An antibody Fv against a Shimia thalassica acetyltransferase

The starting design is an antibody Fv whose heavy chain (HC) and light chain (LC) sit across a mostly helical surface of ribosomal-protein-alanine acetyltransferase from Shimia thalassica. Every structure and binding effect described here is computed, not measured.

Target: MIPAGVLQFAPSTEASAIELAELRALAMKPGLTRLGRYDDTRVRSRFLETFSPEHTTQVLDNGLLAAFFVLREQDDHLLLDHLYVHPDWQGQNIGRRVINHVIDQSSTKGLPVRLMALKESPANQFYQSCGFHKTGETAFDILYERPLP

Starting design: VH: EVQLQESGPSLVKPSQTLSLTCSVTGDSFDDEFYSWIRKFPGNKLEYMGYIFSSGKTYYHPSLKSRISITRDTSKNQHYLQLSSVTTEDTATYYCANSFLPYWGEGTLVTVSA VL: DIVLTQSPATLSVTPGDSVSLSCRASQSIRNALHWYQQKSHESPRLLIKYANERMSGIPSRFSGSGSGTDFTLSINSVETEDFGMYFCQQSLRFPLTFGGGTKLEIK

Backbone model:
């Protein structure tokens, strides 16, 4: 018998907005606390103000929110705007499974995938391992693209 | 700290539009949002909706066809309008900031012919 | 909508008693449960956020516990100033919802 762990990719709704903000806050709290910049209200409000349910996909494990991501179609690329994995699902390759899903969308639409990661974040090594390569940087971020296969 | 104060008419006739103002003082920054909540006779609380400084709103689904929340940034005010009211809309109306740590004093609105 | 059921509806006690107020959610809300006190003619006051995080200035006799669907507000050694209404509120999903309240009154 295969244990539970089959992930469901489901669209988001406005009703889930707070739950997603809570996941983002949980994922960001260690880093923001180290910088002395964590605030309960701000970390949630910044997400909620720009939340777009039609571009947001929830990743559910037996109905529990394991991760979510935001994917926006631009004229010449897909923008992966957010990807957060709940700490309780760390080490279970949830991030890579999301990227594989996004890569399938990239192939279907004929568009490369772009994203940004904060400088010195562990996410940089992860995205590189998924086939993303650096295309530039800003003061705070590294810019990445994964071209069409 | 933020301070909030509701104002508006205390009596509204059925079928009319209820209009309330939330005046905000001591606000610390622009990225907070403001909520409207009402308390019915019998102590039932209902979250009605919110508005961000950007103008983005959320409305309780049961009120969506009748509710409007707007703002005037220059006056630090937020407005609630509820159309086609009935006696079931009689309640004390509160405004509150963000995730509800601070509430206004509340204002009782009675809907009666 | 997530329904919060508070029990008991009324709790009559003598100052010095210790009490527990219950809030049960219709589905898991993890730790996204908050407790408010409302005294007569006052606005609600946030006591506990996220199930067990006491707000600054709230006496240590107030404590919260629980996760998932079952939550408890405990008041050790009730004082005369504690009488009033207590509401739970969830913030996991919009619309935000409140429980029906527990009235804490003097016996």
């Amino acid at each position: 018998m295969i244990p539970a762990g089959v992930l469901q990719f489901a669209p988001s709704t406005e009703a889930s907005a707070i739950e997603l903000a809570e996941l983002r806050a949980l994922a960001m709290k260690p880093g923001l606390t180290r910088l002395g910049r964590y605030d309960d209200t701000r970390v949630r409000s910044r997400f909620l103000e720009t939340f777009s349910p039609e571009h947001t996909t929830q990743v559910l494990d037996n109905g529990l929110l394991a991760a979510f991501f935001v994917l926006r179609e631009q004229d010449d690329h897909l923008l992966l705007d957010h990807l957060y994995v709940h700490p309780d699902w760390q080490g279970q390759n949830i991030g890579r499974r999301v990227i594989n899903h996004v890569i399938d969308q990239s192939s279907t639409k004929g568009l490369p995938v772009r994203l940004m990661a904060l400088k010195e974040s562990p996410a940089n090594q992860f995205y590189q391992s998924c086939g993303f390569h650096k295309t530039g940087e800003t003061a705070f971020d590294i810019l990445y693209e994964r071209p069409l296969p | 700290e933020v301070q909030l104060q509701e104002s508006g008419p205390s009596l509204v006739k059925p079928s009319q539009t209820l209009s309330l103002t939330c005046s905000v003082t001591g606000d610390s920054f622009d990225d907070e949002f403001y909520s409207w909540i009402r308390k019915f006779p019998g102590n039932k609380l209902e979250y009605m909706g919110y508005i961000f400084s950007s103008g983005k709103t959320y409305y309780h689904p049961s009120l969506k066809s009748r509710i409007s929340i707007t703002r005037d940034t220059s006056k630090n005010q937020h407005y609630l309008q509820l159309s086609s009211v009935t006696t079931e809309d009689t309640a004390t109306y509160y405004c509150a900031n963000s995730f509800l740590p601070y509430w206004g004093e509340g204002t009782l609105v009675t809907v009666s012919a | 909508d997530i329904v919060l059921t508070q029990s008991p509806a009324t709790l009559s006690v003598t100052p010095g008693d210790s009490v527990s107020l219950s809030c049960r959610a219709s589905q898991s809300i993890r730790n996204a449960l908050h407790w408010y006190q409302q005294k007569s003619h006052e606005s609600p006051r946030l006591l506990i956020k996220y199930a067990n995080e006491r707000m600054s200035g709230i006496p240590s006799r107030f404590s919260g516990s629980g996760s998932g669907t079952d939550f408890t507000l405990s008041i050790n050694s009730v004082e005369t100033e504690d009488f009033g209404m207590y509401f739970c509120q969830q913030s996991l999903r919009f619309p935000l919802t409140f429980g029906g309240g527990t009235k804490l009154e003097i016996k």

Numbering runs sequentially along each chain rather than by an antibody scheme. HC Phe33, Phe52 and Phe99 cover the helix carrying target Arg44, Ser45, Leu48 and Glu49. LC CDR3 lies along target Ala15 to Glu19, while LC Arg30, Lys49 and Tyr50 meet charged target side chains. Each step changes the parent, the best design so far.

Let's talk about LC K49P. It is predicted to hurt binding. The framework lysine forms a salt bridge with target Asp40, whereas the variant has no reliable placement on the target. Proline removes the charge and restricts the backbone, and either could be responsible. The starting design remains the parent.

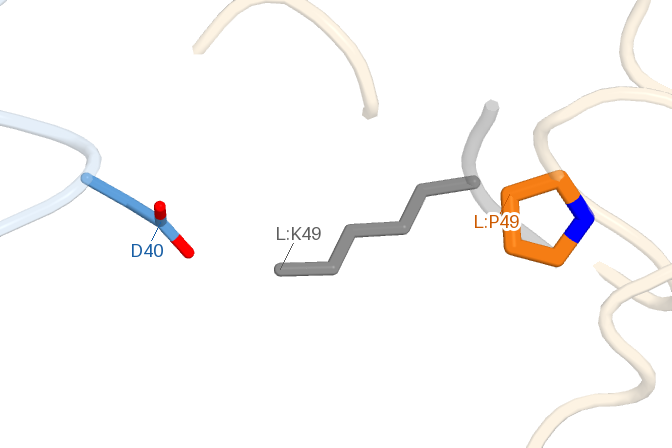
LC K49P, with the old side chain in gray, the new one in orange and target Asp40 in blue. Each close-up shows one of several predicted models, with close polar atoms joined by dashes; the text follows the consensus of the predictions, so the two can differ.

In the modelled complex, LC R30F is an affinity-reducing change. Arg30, in CDR1, pairs with target Glu19. The variant's position is uncertain, but a phenyl ring cannot form that salt bridge, which plausibly explains the loss. Arginine stays.

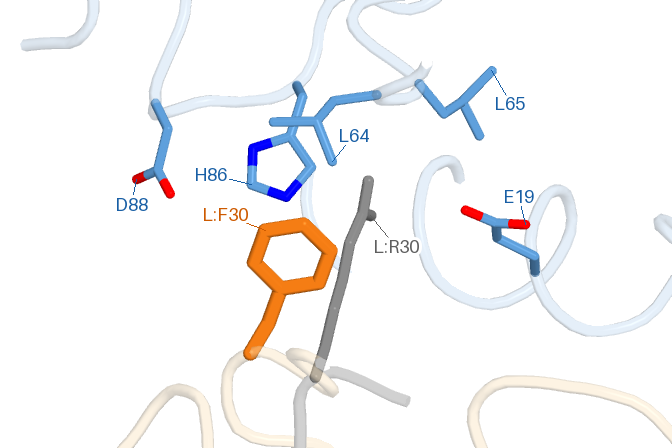
LC R30F with target Glu19, His86 and Asp88.

Predicted binding under LC L92Y is impaired. Leu92 rests against target Glu19, and their backbones share a hydrogen bond. No dependable complex emerges with tyrosine, whose ring may be too bulky for this close approach. The change is dropped.

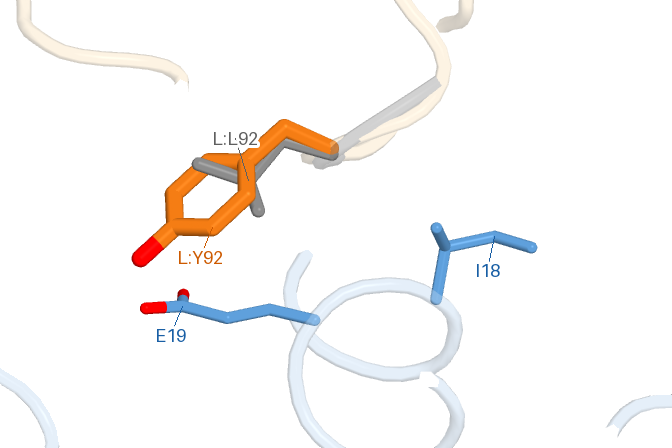
LC L92Y, laid onto the parent's pose, with target Ile18 and Glu19.

The prediction flags LC R93T for a loss of affinity. Arg93 lies against target Ala15 and hydrogen-bonds to target Ser16. Threonine is perhaps too short to do both, although its own contacts cannot be assigned. The parent stands.

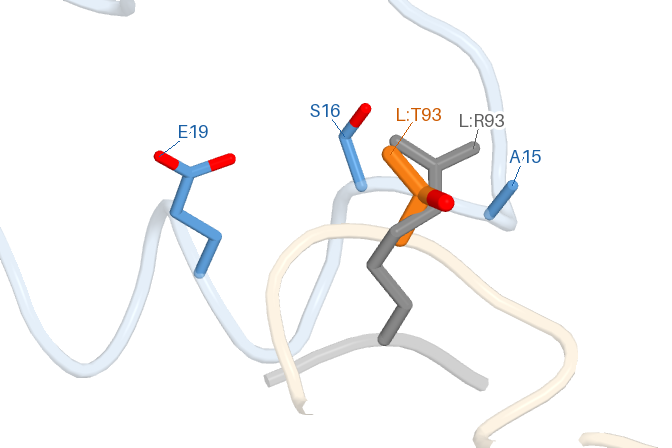
LC R93T with target Ala15, Ser16 and Glu19.

In silico, HC F33Y should lower affinity. Phe33, in CDR1, presses on target Ser45, and the variant settles into no clear binding arrangement. Tyrosine adds only a hydroxyl, so this spot may lack room or a hydrogen-bonding partner for it. Phenylalanine is retained.

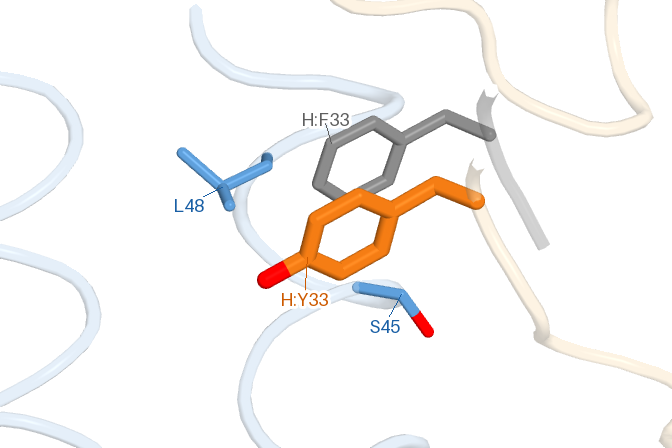
HC F33Y with target Ser45 and Leu48.

With HC F99P, the binder's predicted hold loosens. Phe99, in CDR3, spans target Ile18, Arg44 and Leu48, linking the two helical stretches of the site. The variant cannot be placed with confidence. Proline offers much less nonpolar surface and could also reshape the loop. It is not kept.

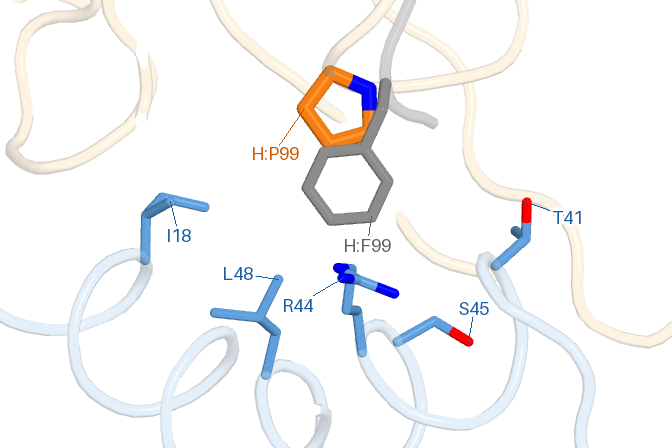
HC F99P with target Ile18, Arg44 and Leu48.

Let's turn to LC Y50F. It is expected to hurt binding. Tyr50, in CDR2, both touches and hydrogen-bonds to target Glu22 and Arg44. The variant's contacts are unresolved, but since only the hydroxyl is removed, those hydrogen bonds probably matter. Tyrosine stays.

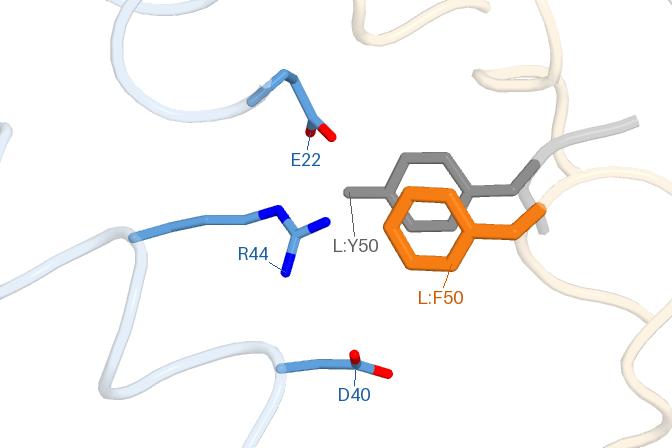
LC Y50F with target Glu22, Asp40 and Arg44.

For the computed complex, LC L92N is roughly affinity-neutral. Like leucine, asparagine lies against target Glu19 and keeps the backbone hydrogen bond. Because a polar residue of similar size does about as well, fit may count for more than hydrophobicity here. The parent is unchanged.

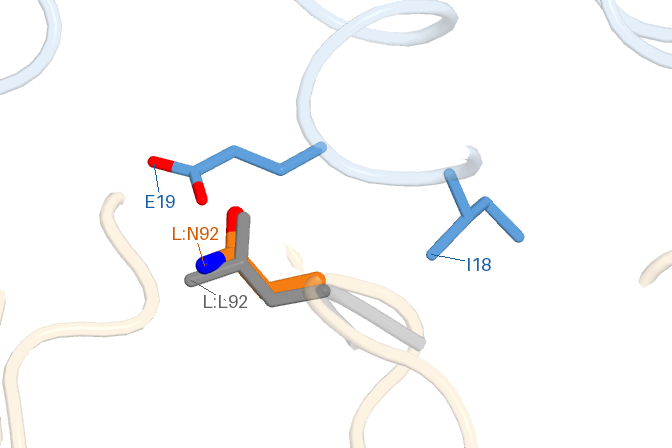
LC L92N with target Ile18 and Glu19.

Modelled binding under HC F99Y is impaired. The parent's ring contacts target Ile18, Arg44 and Leu48, while tyrosine yields no trustworthy pose. A hydroxyl may be costly to bury there. Together with the proline result, this suggests a preference for an unsubstituted aromatic ring, and Phe99 remains.

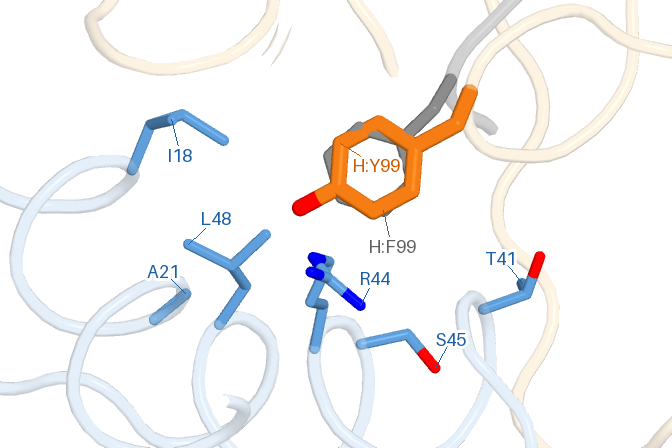
HC F99Y with target Ile18, Ala21, Arg44 and Leu48.

A flag on HC D31S: predicted affinity loss. Asp31, in CDR1, only grazes target Arg42, Ser45, Arg46 and Glu49, and the variant's placement is unclear, so direct contacts do not explain the result. Longer-range attraction to the arginines is one possibility. Aspartate is kept.

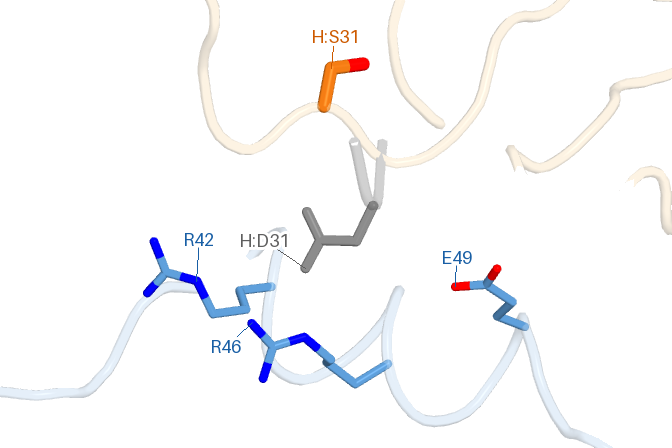
HC D31S, laid onto the parent's pose, with target Arg42, Arg46 and Glu49.

In silico, LC L92I should raise affinity. Isoleucine keeps leucine's packing and backbone hydrogen bond with target Glu19, and elsewhere HC Ser98 comes to rest on target Thr41. The local contacts give no clear reason for the gain. Branching near the backbone may steady the loop in a way that leucine, asparagine and tyrosine do not. This variant becomes the parent.

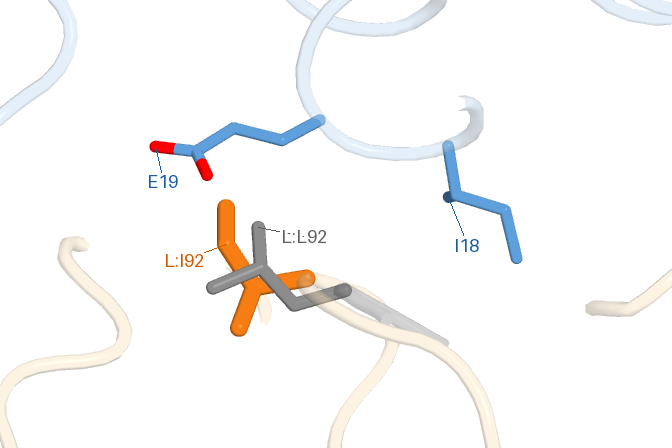
LC L92I with target Ile18 and Glu19.

With LC L96Y, the modelled hold on the target loosens sharply. Leu96, in CDR3, meets target Ile18 in a contact between aliphatic side chains. The variant has no convincing bound position, and its larger, more polar side chain probably crowds this patch. The L92I parent carries on.

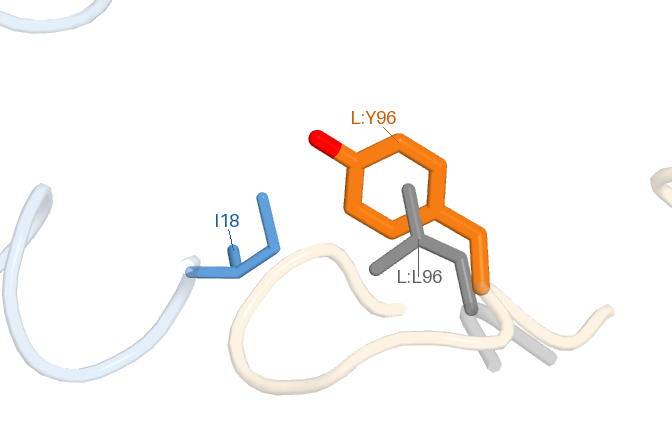
LC L96Y with target Ile18.

Let's talk about LC A32L. It is predicted to help binding. Ala32, in CDR1, makes no lasting contact, whereas leucine reaches target Glu22 and probably fills spare space. Relative to the parent, LC Arg93 gains the hydrogen bond to target Ser16 also seen at the start. Packing is lost between HC Ser98 and target Thr41, LC Tyr50 and target Arg44, and LC Phe94 and target Ala15, so a step can give up contacts and still come out ahead. A32L joins L92I in the parent.

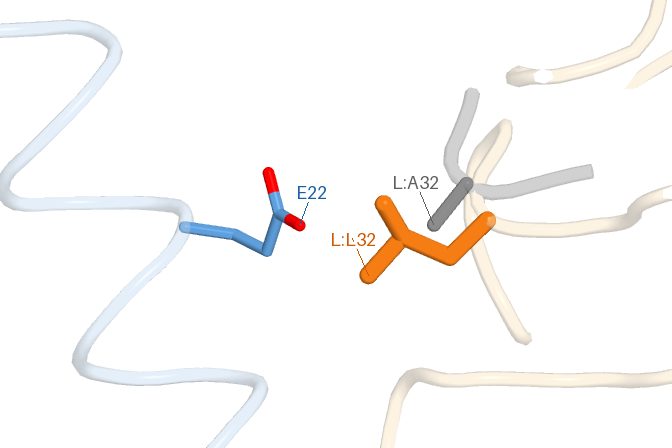
LC A32L with target Glu22.

In the modelled complex, LC F94L is a strongly affinity-enhancing change. Phe94 leans on target Ala17 and Ile18 and shares a backbone hydrogen bond with target Ala15. Leucine keeps that bond and packs against Ala15 and Ile18, while HC Tyr58 recovers its starting contact with target Glu14. The smaller side chain may let both chains seat more closely. The change is kept.

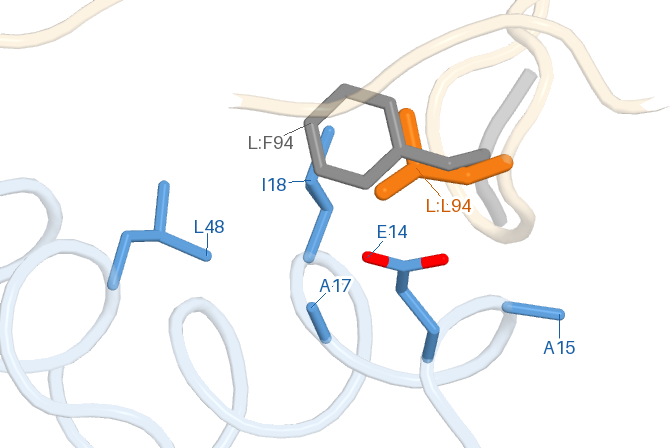
LC F94L with target Glu14, Ala15, Ala17 and Ile18.

The best design overall carries LC A32L, L92I and F94L. It is predicted to bind far better than the start, and its interface is modelled with confidence.

Final design: VH: EVQLQESGPSLVKPSQTLSLTCSVTGDSFDDEFYSWIRKFPGNKLEYMGYIFSSGKTYYHPSLKSRISITRDTSKNQHYLQLSSVTTEDTATYYCANSFLPYWGEGTLVTVSA VL: DIVLTQSPATLSVTPGDSVSLSCRASQSIRNLLHWYQQKSHESPRLLIKYANERMSGIPSRFSGSGSGTDFTLSINSVETEDFGMYFCQQSIRLPLTFGGGTKLEIK

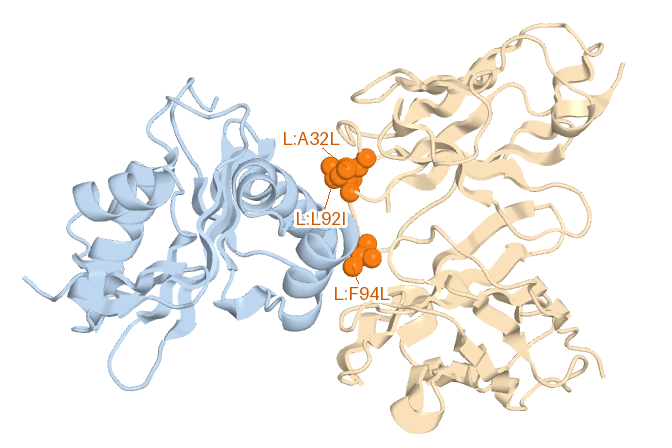
The final complex, with the target in pale blue, the binder in pale orange and side chains that differ from the start as orange spheres.

Against this target, the predictions favor a closely fitted nonpolar center. That means phenylalanine at HC 33 and 99, over target Arg44, Ser45 and Leu48, and leucine at LC 94 and 96, against target Ile18. They also favor medium-sized aliphatic residues nearby: isoleucine at LC 92 on target Glu19, and leucine at LC 32 on target Glu22.

Around that center, they favor keeping the polar partners: LC Lys49 for target Asp40, LC Tyr50 for target Glu22 and Arg44, and LC Arg93 for target Ser16. The same goes for LC Arg30, which hydrogen-bonds to target His86 in the final model, and HC Asp31, which there forms a salt bridge with target Arg46. HC Phe52, Ser54, Lys56 and Tyr58 also contact the target, but no step tests alternatives to them. The changes to avoid are tyrosine at HC 33, HC 99, LC 92 or LC 96, proline at LC 49 or HC 99, and removal of the charges or the hydroxyl that ring the center.